# Side-chain replacements in a nanobody modelled against a YcbK family protein

The target was a YcbK family protein from Negativicutes, possibly a single domain of it: MLSKYFYESELECKGYQRGNGCCNGLPADGMNVELMQKLDALREAVQRPVYVTSGYRCPIHNSKVSYATLSFHTKGMAADIYCDGMTVDELADKAVNIGFRGVERNYDMDYVHVDVRPEQYYFVHLNGADYECDGRGNII

The starting nanobody, numbered sequentially rather than by an antibody scheme, was: QVQLQESGGGLVQAGGSLRLSCAASGSIFDLWILTWYRQAPGKQREWVATMRFSGRKKYASSVEGRFTLSRDNAKNTVYLQMNSLKPEDTAVYYCNLYLGGVNYWGQGTQVTVSS

The predicted pose of the binder on its target:
């Protein structure tokens, strides 16, 4: 297992399995230690499975599927997650309390992005657009 | 690589029904999230409905009770049943599939509701 609660296959880049011709693995240096510690802490806090829809994205996979040149997924520092039986706000509030410094509340697609970026940044995705928010998801 | 094809749009009178389809080509073997958006001319894109692989469904308040998501896994297709249609539902409807960190978009299908 990659951590107490997460297997390597949950965090691996999915580019090869999608036919994108990129690696299907983890970063050479492994997943970021703080990310995995905080994901385990979040799993403990919610007491139910935390599903990872996207973990590591290798540079090749990331370049084919997003514009983000500074994506923390490419550094093994981010995960897109959801938890059945919890709203986006409930899960995101837990993530903020755990200390994730990057948190996106994706209301459209019903998931939370978490990352361990150096500088705190919270935002919401609503009706196809991103808006900066506070730690409770209130747009500022 | 996944490609989406939307279908089922058209012209319908108010109070009528349409069923939109979003069919995915390719292998779908991971957690996915499928979202319908719509955009009317001169207006911002509006979220309509979302279904997760687990079966959880969410609807915008403007369509809740009138629109219903369903799926046929054998066909890799998600349906949006649209009942009690109103002129304000007139828009191009787009599906988005979030799979393995990728947003795949369909081409859109026109829905026109006449009074």
């Amino acid at each position: 297992m990659l951590s107490k609660y997460f297997y390597e296959s949950e965090l691996e880049c999915k580019g090869y399995q999608r036919g994108n011709g990129c690696c299907n693995g983890l970063p050479a240096d492994g997943m970021n230690v703080e990310l995995m510690q905080k994901l385990d802490a979040l799993r403990e806090a919610v007491q139910r499975p935390v599903y990872v829809t996207s973990g590591y994205r290798c540079p090749i996979h990331n370049s084919k599927v997003s514009y983000a040149t500074l994506s923390f997924h490419t550094k093994g520092m981010a995960a897109d997650i959801y938890c059945d039986g919890m709203t986006v706000d409930e899960l995101a509030d837990k993530a903020v309390n755990i200390g994730f410094r990057g948190v996106e509340r994706n209301y459209d697609m019903d998931y939370v992005h978490v990352d361990v970026r150096p500088e705190q940044y919270y935002f919401v995705h609503l009706n196809g657009a991103d808006y900066e928010c506070d730690g409770r998801g209130n747009i500022i | 690589q996944v490609q989406l094809q939307e279908s089922g749009g058209g012209l319908v009178q108010a109070g009528g029904s349409l069923r939109l389809s979003c069919a995915a080509s390719g292998s779908i073997f991971d957690l996915w999230i499928l979202t319908w958006y719509r955009q009317a001319p001169g207006k911002q894109r509006e979220w309509v409905a979302t279904m997760r692989f687990s079966g959880r469904k969410k609807y915008a308040s403007s369509v809740e009770g009138r629109f219903t998501l369903s799926r046929d896994n054998a066909k890799n297709t998600v349906y949006l049943q649209m009942n009690s249609l109103k002129p304000e539902d007139t828009a191009v409807y787009y599906c988005n599939l979030y799979l393995g960190g990728v947003n795949y978009w369909g081409q859109g299908t026109q829905v026109t509701v006449s009074s």

All structures and outcomes below were computed, and remain plausible predictions without experimental confirmation.

## 1. Binder position 101

Lysine in place of Gly101, in CDR3, ranked far worse than the starting design, which remained the incumbent. The glycine had only grazed the target's Thr53, Ser54, Arg57 and Val65, and the candidate yielded no reliable pose. A long, positive side chain may have found little room beside the target's arginine.

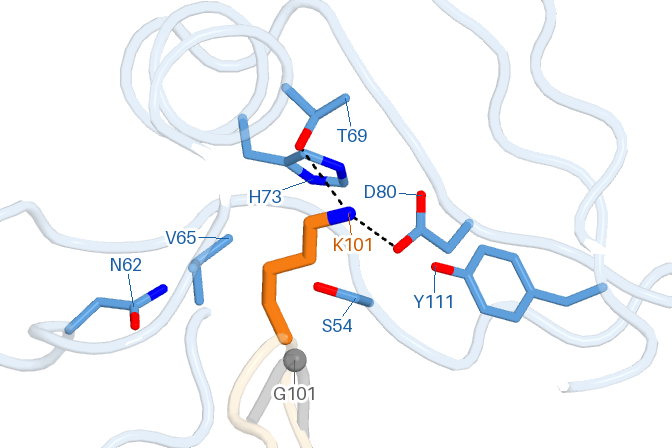
Lysine in place of Gly101 near target Ser54, Val65 and Asp80, with the old side chain gray, the new one orange and target residues blue. Each close-up shows one of several predicted models, with close polar atoms joined by dashes; the text follows the consensus of the predictions, so the two can differ.

## 2. Binder position 98

Aspartate in place of Tyr98 was predicted to diminish binding greatly. This CDR3 tyrosine had rested against the target's Thr53 and Tyr111 and hydrogen-bonded to its Arg57 and Asp80. No dependable complex emerged, perhaps because aspartate surrendered the ring's packing and brought negative charge toward Asp80.

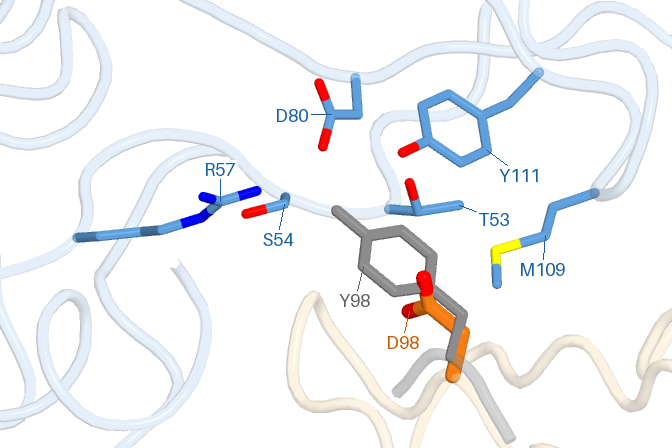
Aspartate in place of Tyr98, with target Thr53, Arg57, Asp80 and Tyr111.

## 3. Binder positions 50, 58 and 100

Methionine in place of Thr50, arginine in place of Lys58 and lysine in place of Gly100 together ranked much lower. In CDR2, Thr50 and Lys58 had hydrogen-bonded to the target backbone at Asp108 and Tyr107 respectively, and Lys58 had paired with its Asp110. The backbone of Gly100 had bonded to target His61. Methionine lacks threonine's hydroxyl, but with the pose uncertain, no single replacement could be blamed.

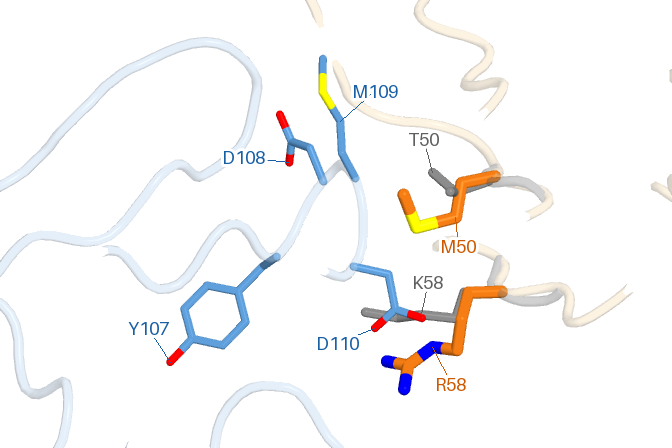
Methionine in place of Thr50 and arginine in place of Lys58, overlaid on the earlier pose beside target Tyr107 to Asp110.

## 4. Binder positions 98 and 101

With tryptophan in place of Tyr98 and glutamate in place of Gly101, the candidate was far inferior by the score. It could not be placed with confidence. Tryptophan removed the hydroxyl suited to bonding with target Arg57 and Asp80, and both replacements added bulk that CDR3 may have been unable to accommodate.

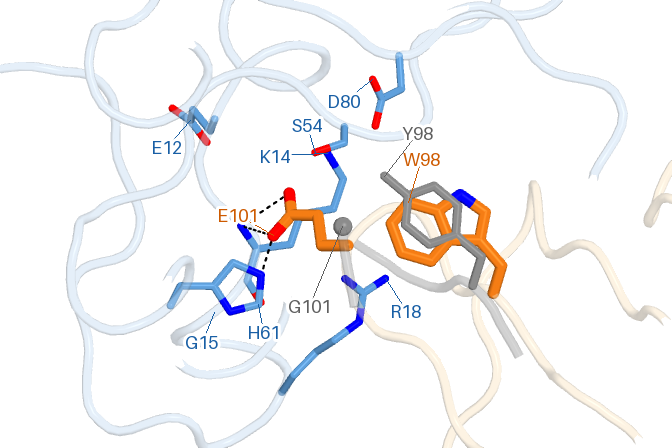
Tryptophan in place of Tyr98 and glutamate in place of Gly101, with target Arg18, His61 and Asp80.

## 5. Binder positions 29 and 35

Leucine in place of Phe29 and phenylalanine in place of Thr35, both in CDR1, made binding much less likely, by the model. Phe29 had no consistent target contact, and Thr35 merely brushed target Asp108 and Met109. A ring at 35 might have crowded that loop, although no settled pose was available to show it.

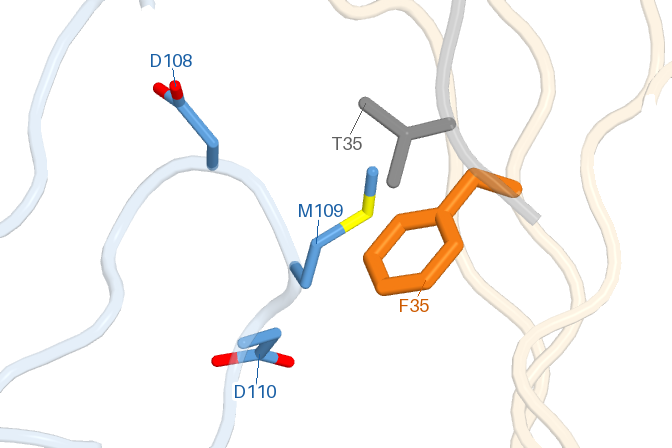
Phenylalanine in place of Thr35 beside target Asp108, Met109 and Asp110.

## 6. Binder positions 54, 99 and 101

A candidate with threonine in place of Ser54, glutamate in place of Leu99 and lysine in place of Gly101 ranked far below the incumbent. The binder's Ser54 had hydrogen-bonded to target Asp84, and Leu99 had lain against target Arg18. The pose was again unresolved. Since Lys101 had produced such a result alone, little could be learned about the other replacements.

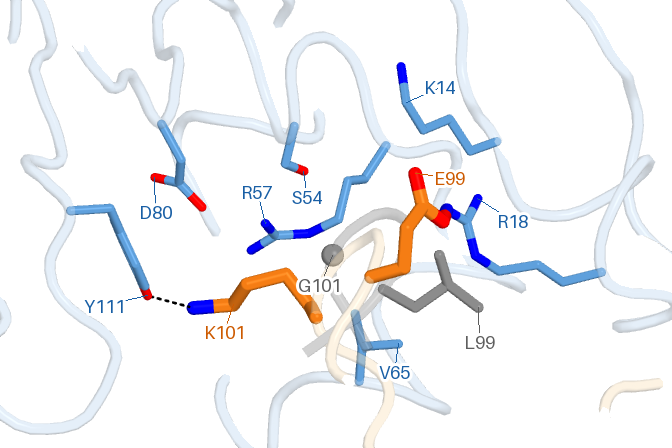
Glutamate in place of Leu99 and lysine in place of Gly101, with target Lys14, Arg18 and Arg57.

## 7. Binder positions 33, 96 and 104

Phenylalanine in place of Ile33, aspartate in place of Asn96 and phenylalanine in place of Tyr104 were jointly predicted to diminish binding sharply. Ile33 had fitted against target Met109 and Tyr111, while Asn96 and Tyr104 had only skimmed target Met109 and Arg18 respectively. Extra bulk or charge beside the nonpolar methionine could explain why no credible pose was found.

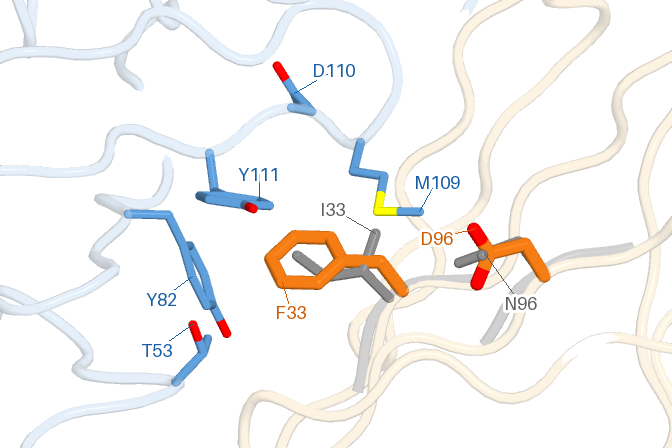
Phenylalanine in place of Ile33 and aspartate in place of Asn96, with target Met109, Asp110 and Tyr111.

## 8. Binder position 101

Serine in place of Gly101 left the ranking essentially unchanged, and the incumbent stayed. The serine hydrogen-bonded to the target's Ser54, and binder Tyr104 gained packing and a hydrogen bond with target Arg18. However, binder Tyr98 lost its bond to target Arg57. A small side chain apparently fitted here, with gains and losses roughly balancing.

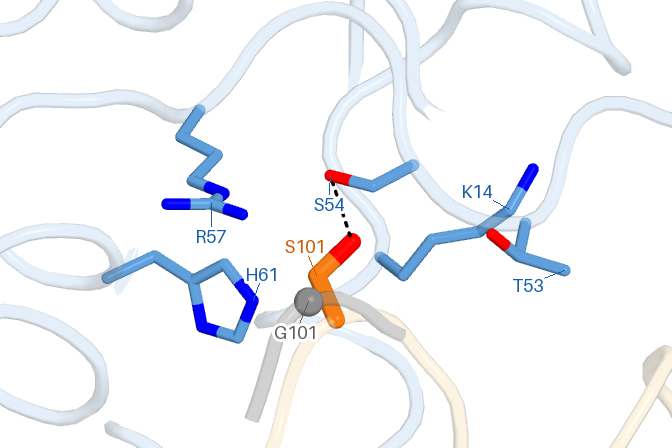
Serine in place of Gly101, with target Thr53, Ser54, Arg57 and His61.

## 9. Binder positions 98, 101 and 102

Serine in place of Tyr98, arginine in place of Gly101 and aspartate in place of Val102 gave a much worse ranking. The candidate had no trustworthy pose. It had given up the tyrosine ring, lengthened position 101 and put a charge where valine had met the target's nonpolar Val65, any of which might have been costly.

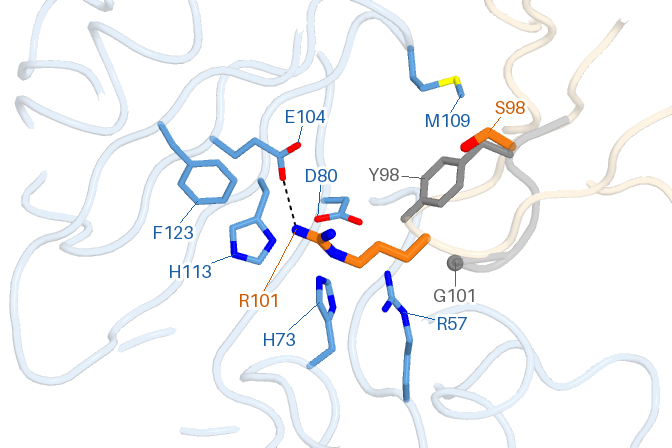
Serine in place of Tyr98 and arginine in place of Gly101, with target Arg57, Asp80 and Met109.

## 10. Binder positions 30, 54 and 98

Glycine in place of Asp30, asparagine in place of Ser54 and arginine in place of Tyr98 were together predicted to boost binding greatly, and this candidate became the incumbent. Arg98 formed a salt bridge with target Asp80, packed against Met109 and Tyr111, and hydrogen-bonded to Tyr111. Its long stem and charged tip seemed to suit this mixed surface, despite the like charge of target Arg57 nearby.

The other replacements gave up Asp30's salt bridge to target Arg18 and binder Ser54's hydrogen bond to target Asp84. Elsewhere, the backbone of binder Phe29 bonded to Arg18, binder Phe53 met target Tyr82, Leu31 shifted from target Tyr51 to Thr53, and Ile33 left target Tyr111. Arg98 was a plausible source of the gain, but was never introduced alone.

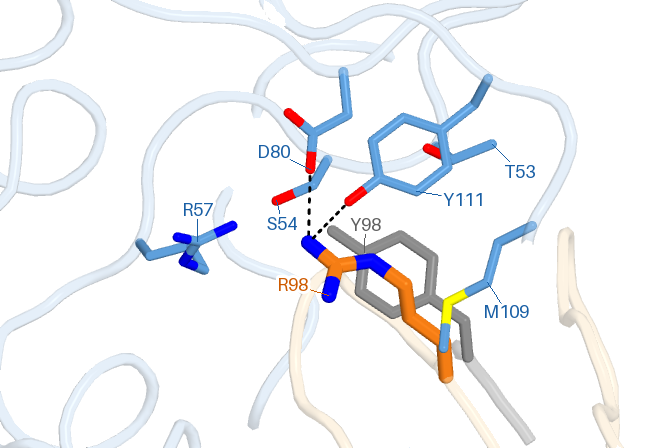
Arginine in place of Tyr98, with target Arg57, Asp80, Met109 and Tyr111.

## 11. Binder positions 98 and 103

Serine in place of Arg98 with proline in place of Asn103 proved far inferior by the score. Serine kept no lasting target contact, forfeiting the salt bridge to Asp80 and the packing on Met109 and Tyr111. Position 103 stayed peripheral, near target Lys64. The shortened side chain at 98 was the likelier cause, though proline could also have constrained CDR3.

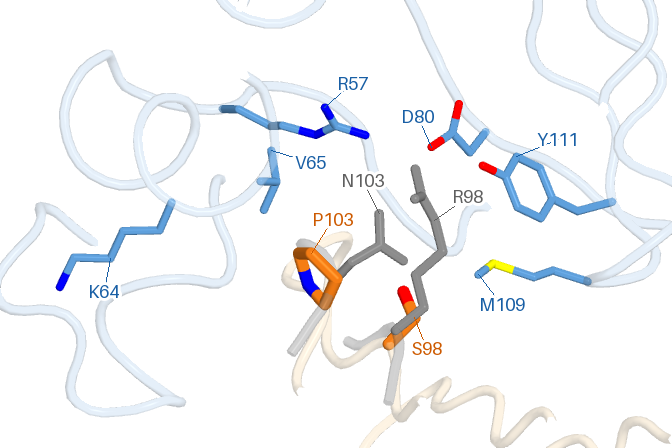
Serine in place of Arg98 and proline in place of Asn103, with target Lys64, Asp80 and Tyr111.

## 12. Binder positions 29 and 102

The candidate carrying aspartate in place of Phe29 and isoleucine in place of Val102 ranked higher and took over as incumbent. Phe29 had leaned on target Gln17 and Arg18, with a backbone bond to the latter, whereas aspartate held no stable contact. Isoleucine retained valine's packing on target His61 but not on Lys64, and binder Leu99 left Arg18. These losses did not explain the improvement.

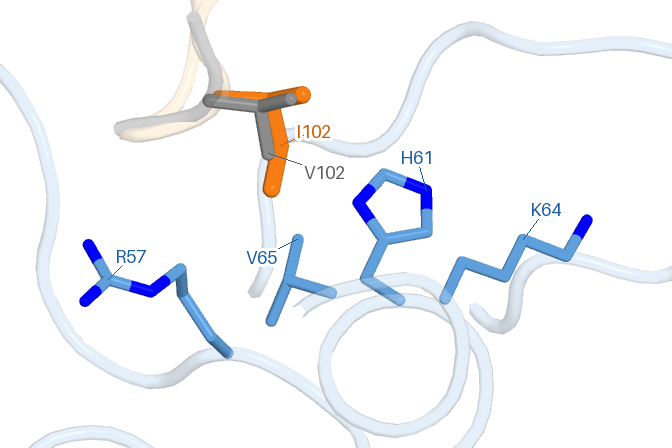
Isoleucine in place of Val102, with target Arg57, His61, Lys64 and Val65.

## 13. Binder positions 33 and 56

By the model, valine in place of Ile33 and glutamine in place of Arg56 made binding far less likely. Valine still touched target Met109, but glutamine exchanged a salt bridge with target Asp110 for a hydrogen bond to Tyr82. Binder Lys58 also lost its bond to the backbone of target Tyr107, although Leu99 returned to Arg18. The result suggested that this acidic patch preferred a positive partner, without excluding a cost from the smaller valine.

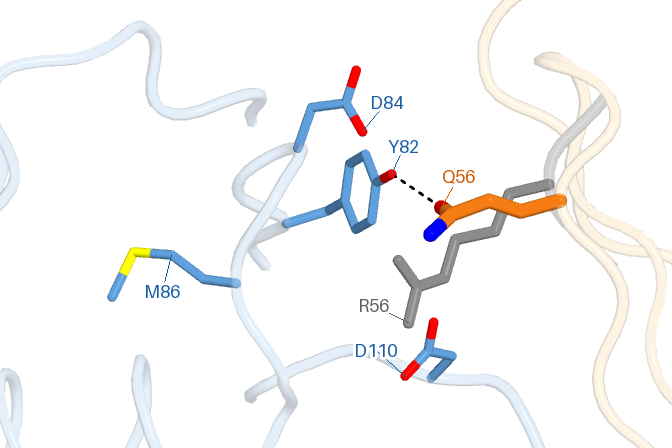
Glutamine in place of Arg56, with target Tyr82, Asp84 and Asp110.

## 14. Binder positions 34 and 98

Asparagine in place of Leu34 and leucine in place of Arg98 ranked much worse. Leu98 preserved the packing on target Met109 and Tyr111 but lost the salt bridge to Asp80 and the hydrogen bond to Tyr111, suggesting that nonpolar contact was insufficient. Neither residue at 34 engaged the target consistently, though a polar one might have unsettled the nanobody's core.

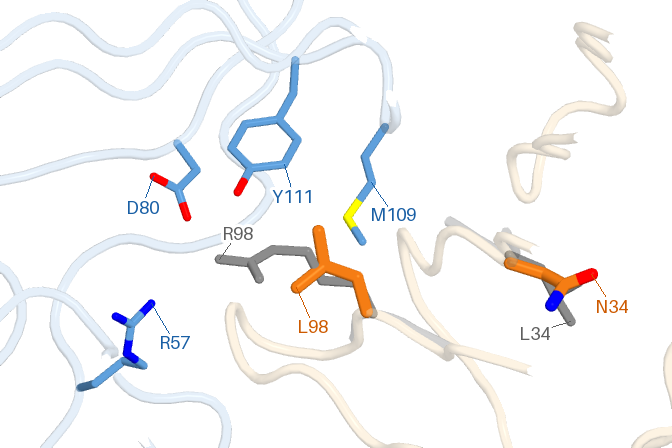
Leucine in place of Arg98 and asparagine in place of Leu34, with target Asp80, Met109 and Tyr111.

## 15. Binder position 99

Tyrosine in place of Leu99 ranked lower than the incumbent. Neither side chain maintained a target contact in this background, so the larger ring gained nothing visible, and the contacts left the decline unexplained.

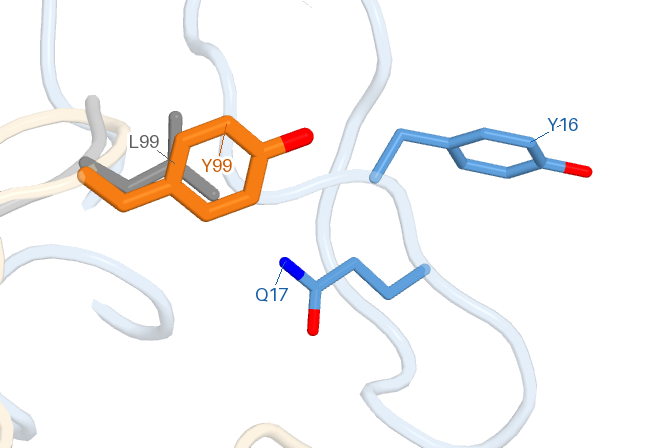
Tyrosine in place of Leu99, with target Tyr16 and Gln17.

## 16. Binder position 53

Glutamine in place of Phe53, in CDR2, was superior by the score and supplied the new incumbent. The ring's packing on target Tyr82 disappeared, and glutamine found no regular partner. Meanwhile, binder Asp29 gained a salt bridge and a backbone hydrogen bond with target Arg18, and Leu99 settled against that arginine. The benefit may therefore have been indirect, through a small shift in how the binder sat.

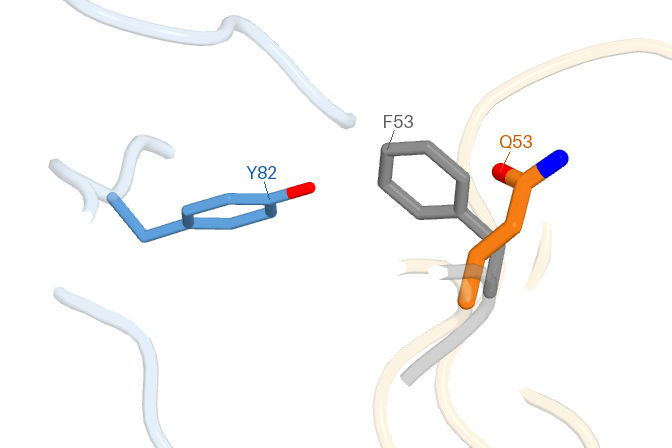
Glutamine in place of Phe53 beside target Tyr82.

## 17. Binder position 101

Methionine in place of Gly101 was predicted to diminish binding severely, and was not retained. Glycine's light contact with target Thr53, Ser54, Arg57 and Val65 gave way to an indeterminate pose. Because neutral methionine fared like lysine while serine was tolerated, size seemed the likelier obstacle than charge.

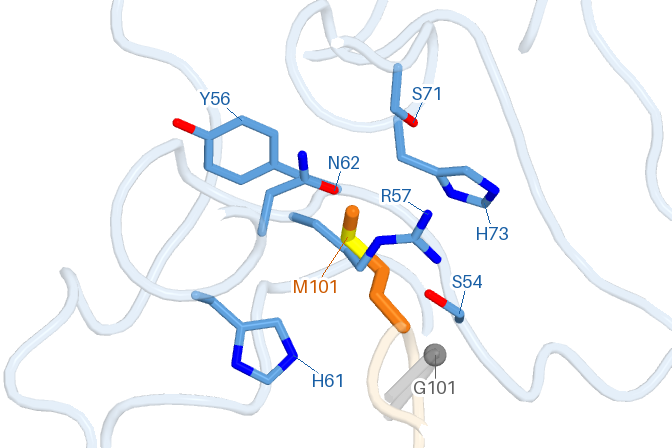
Methionine in place of Gly101, overlaid on the earlier pose with target Ser54, Arg57 and His61.

## The resulting design and the target's preferences

Candidate 16 was the best overall, ranking far above the start with a confidently predicted interface. It carried Asp29, Gly30, Gln53, Asn54, Arg98 and Ile102.

Its sequence was: QVQLQESGGGLVQAGGSLRLSCAASGSIDGLWILTWYRQAPGKQREWVATMRQNGRKKYASSVEGRFTLSRDNAKNTVYLQMNSLKPEDTAVYYCNLRLGGINYWGQGTQVTVSS

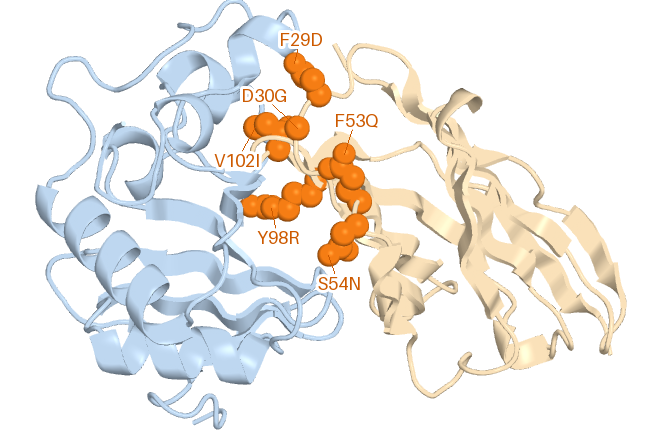
The whole final complex, with the target pale blue, the binder pale orange and side chains differing from the start as orange spheres.

The predictions favored a long, positive side chain at binder position 98, reaching target Asp80 while lying against Met109 and Tyr111. They also favored a basic CDR2, with Arg52 paired to target Asp84 and Asp110, Arg56 to Asp110, and Lys58 bonded to the backbone of Tyr107. Binder Tyr37, Trp47 and Thr50 held target Asp108 through hydrogen bonds throughout the step from starting to final design, though none was tested alone.

Aliphatic side chains completed the modelled interface: Leu31 on target Tyr51 and Thr53, Ile33 on Met109 and Tyr111, Leu99 on Arg18, and Ile102 on His61 and Val65. Binder Asp29 supplied an acidic partner for Arg18, and glutamine was preferred to phenylalanine at 53.

The predictions argued against long side chains at 101, where glycine or serine sufficed, and against aspartate at 98 or tyrosine at 99. Less certainly, since these replacements came in combinations, they disfavored serine or leucine at 98, added bulk beside target Asp108 and Met109, and loss of the positive charge facing target Asp110.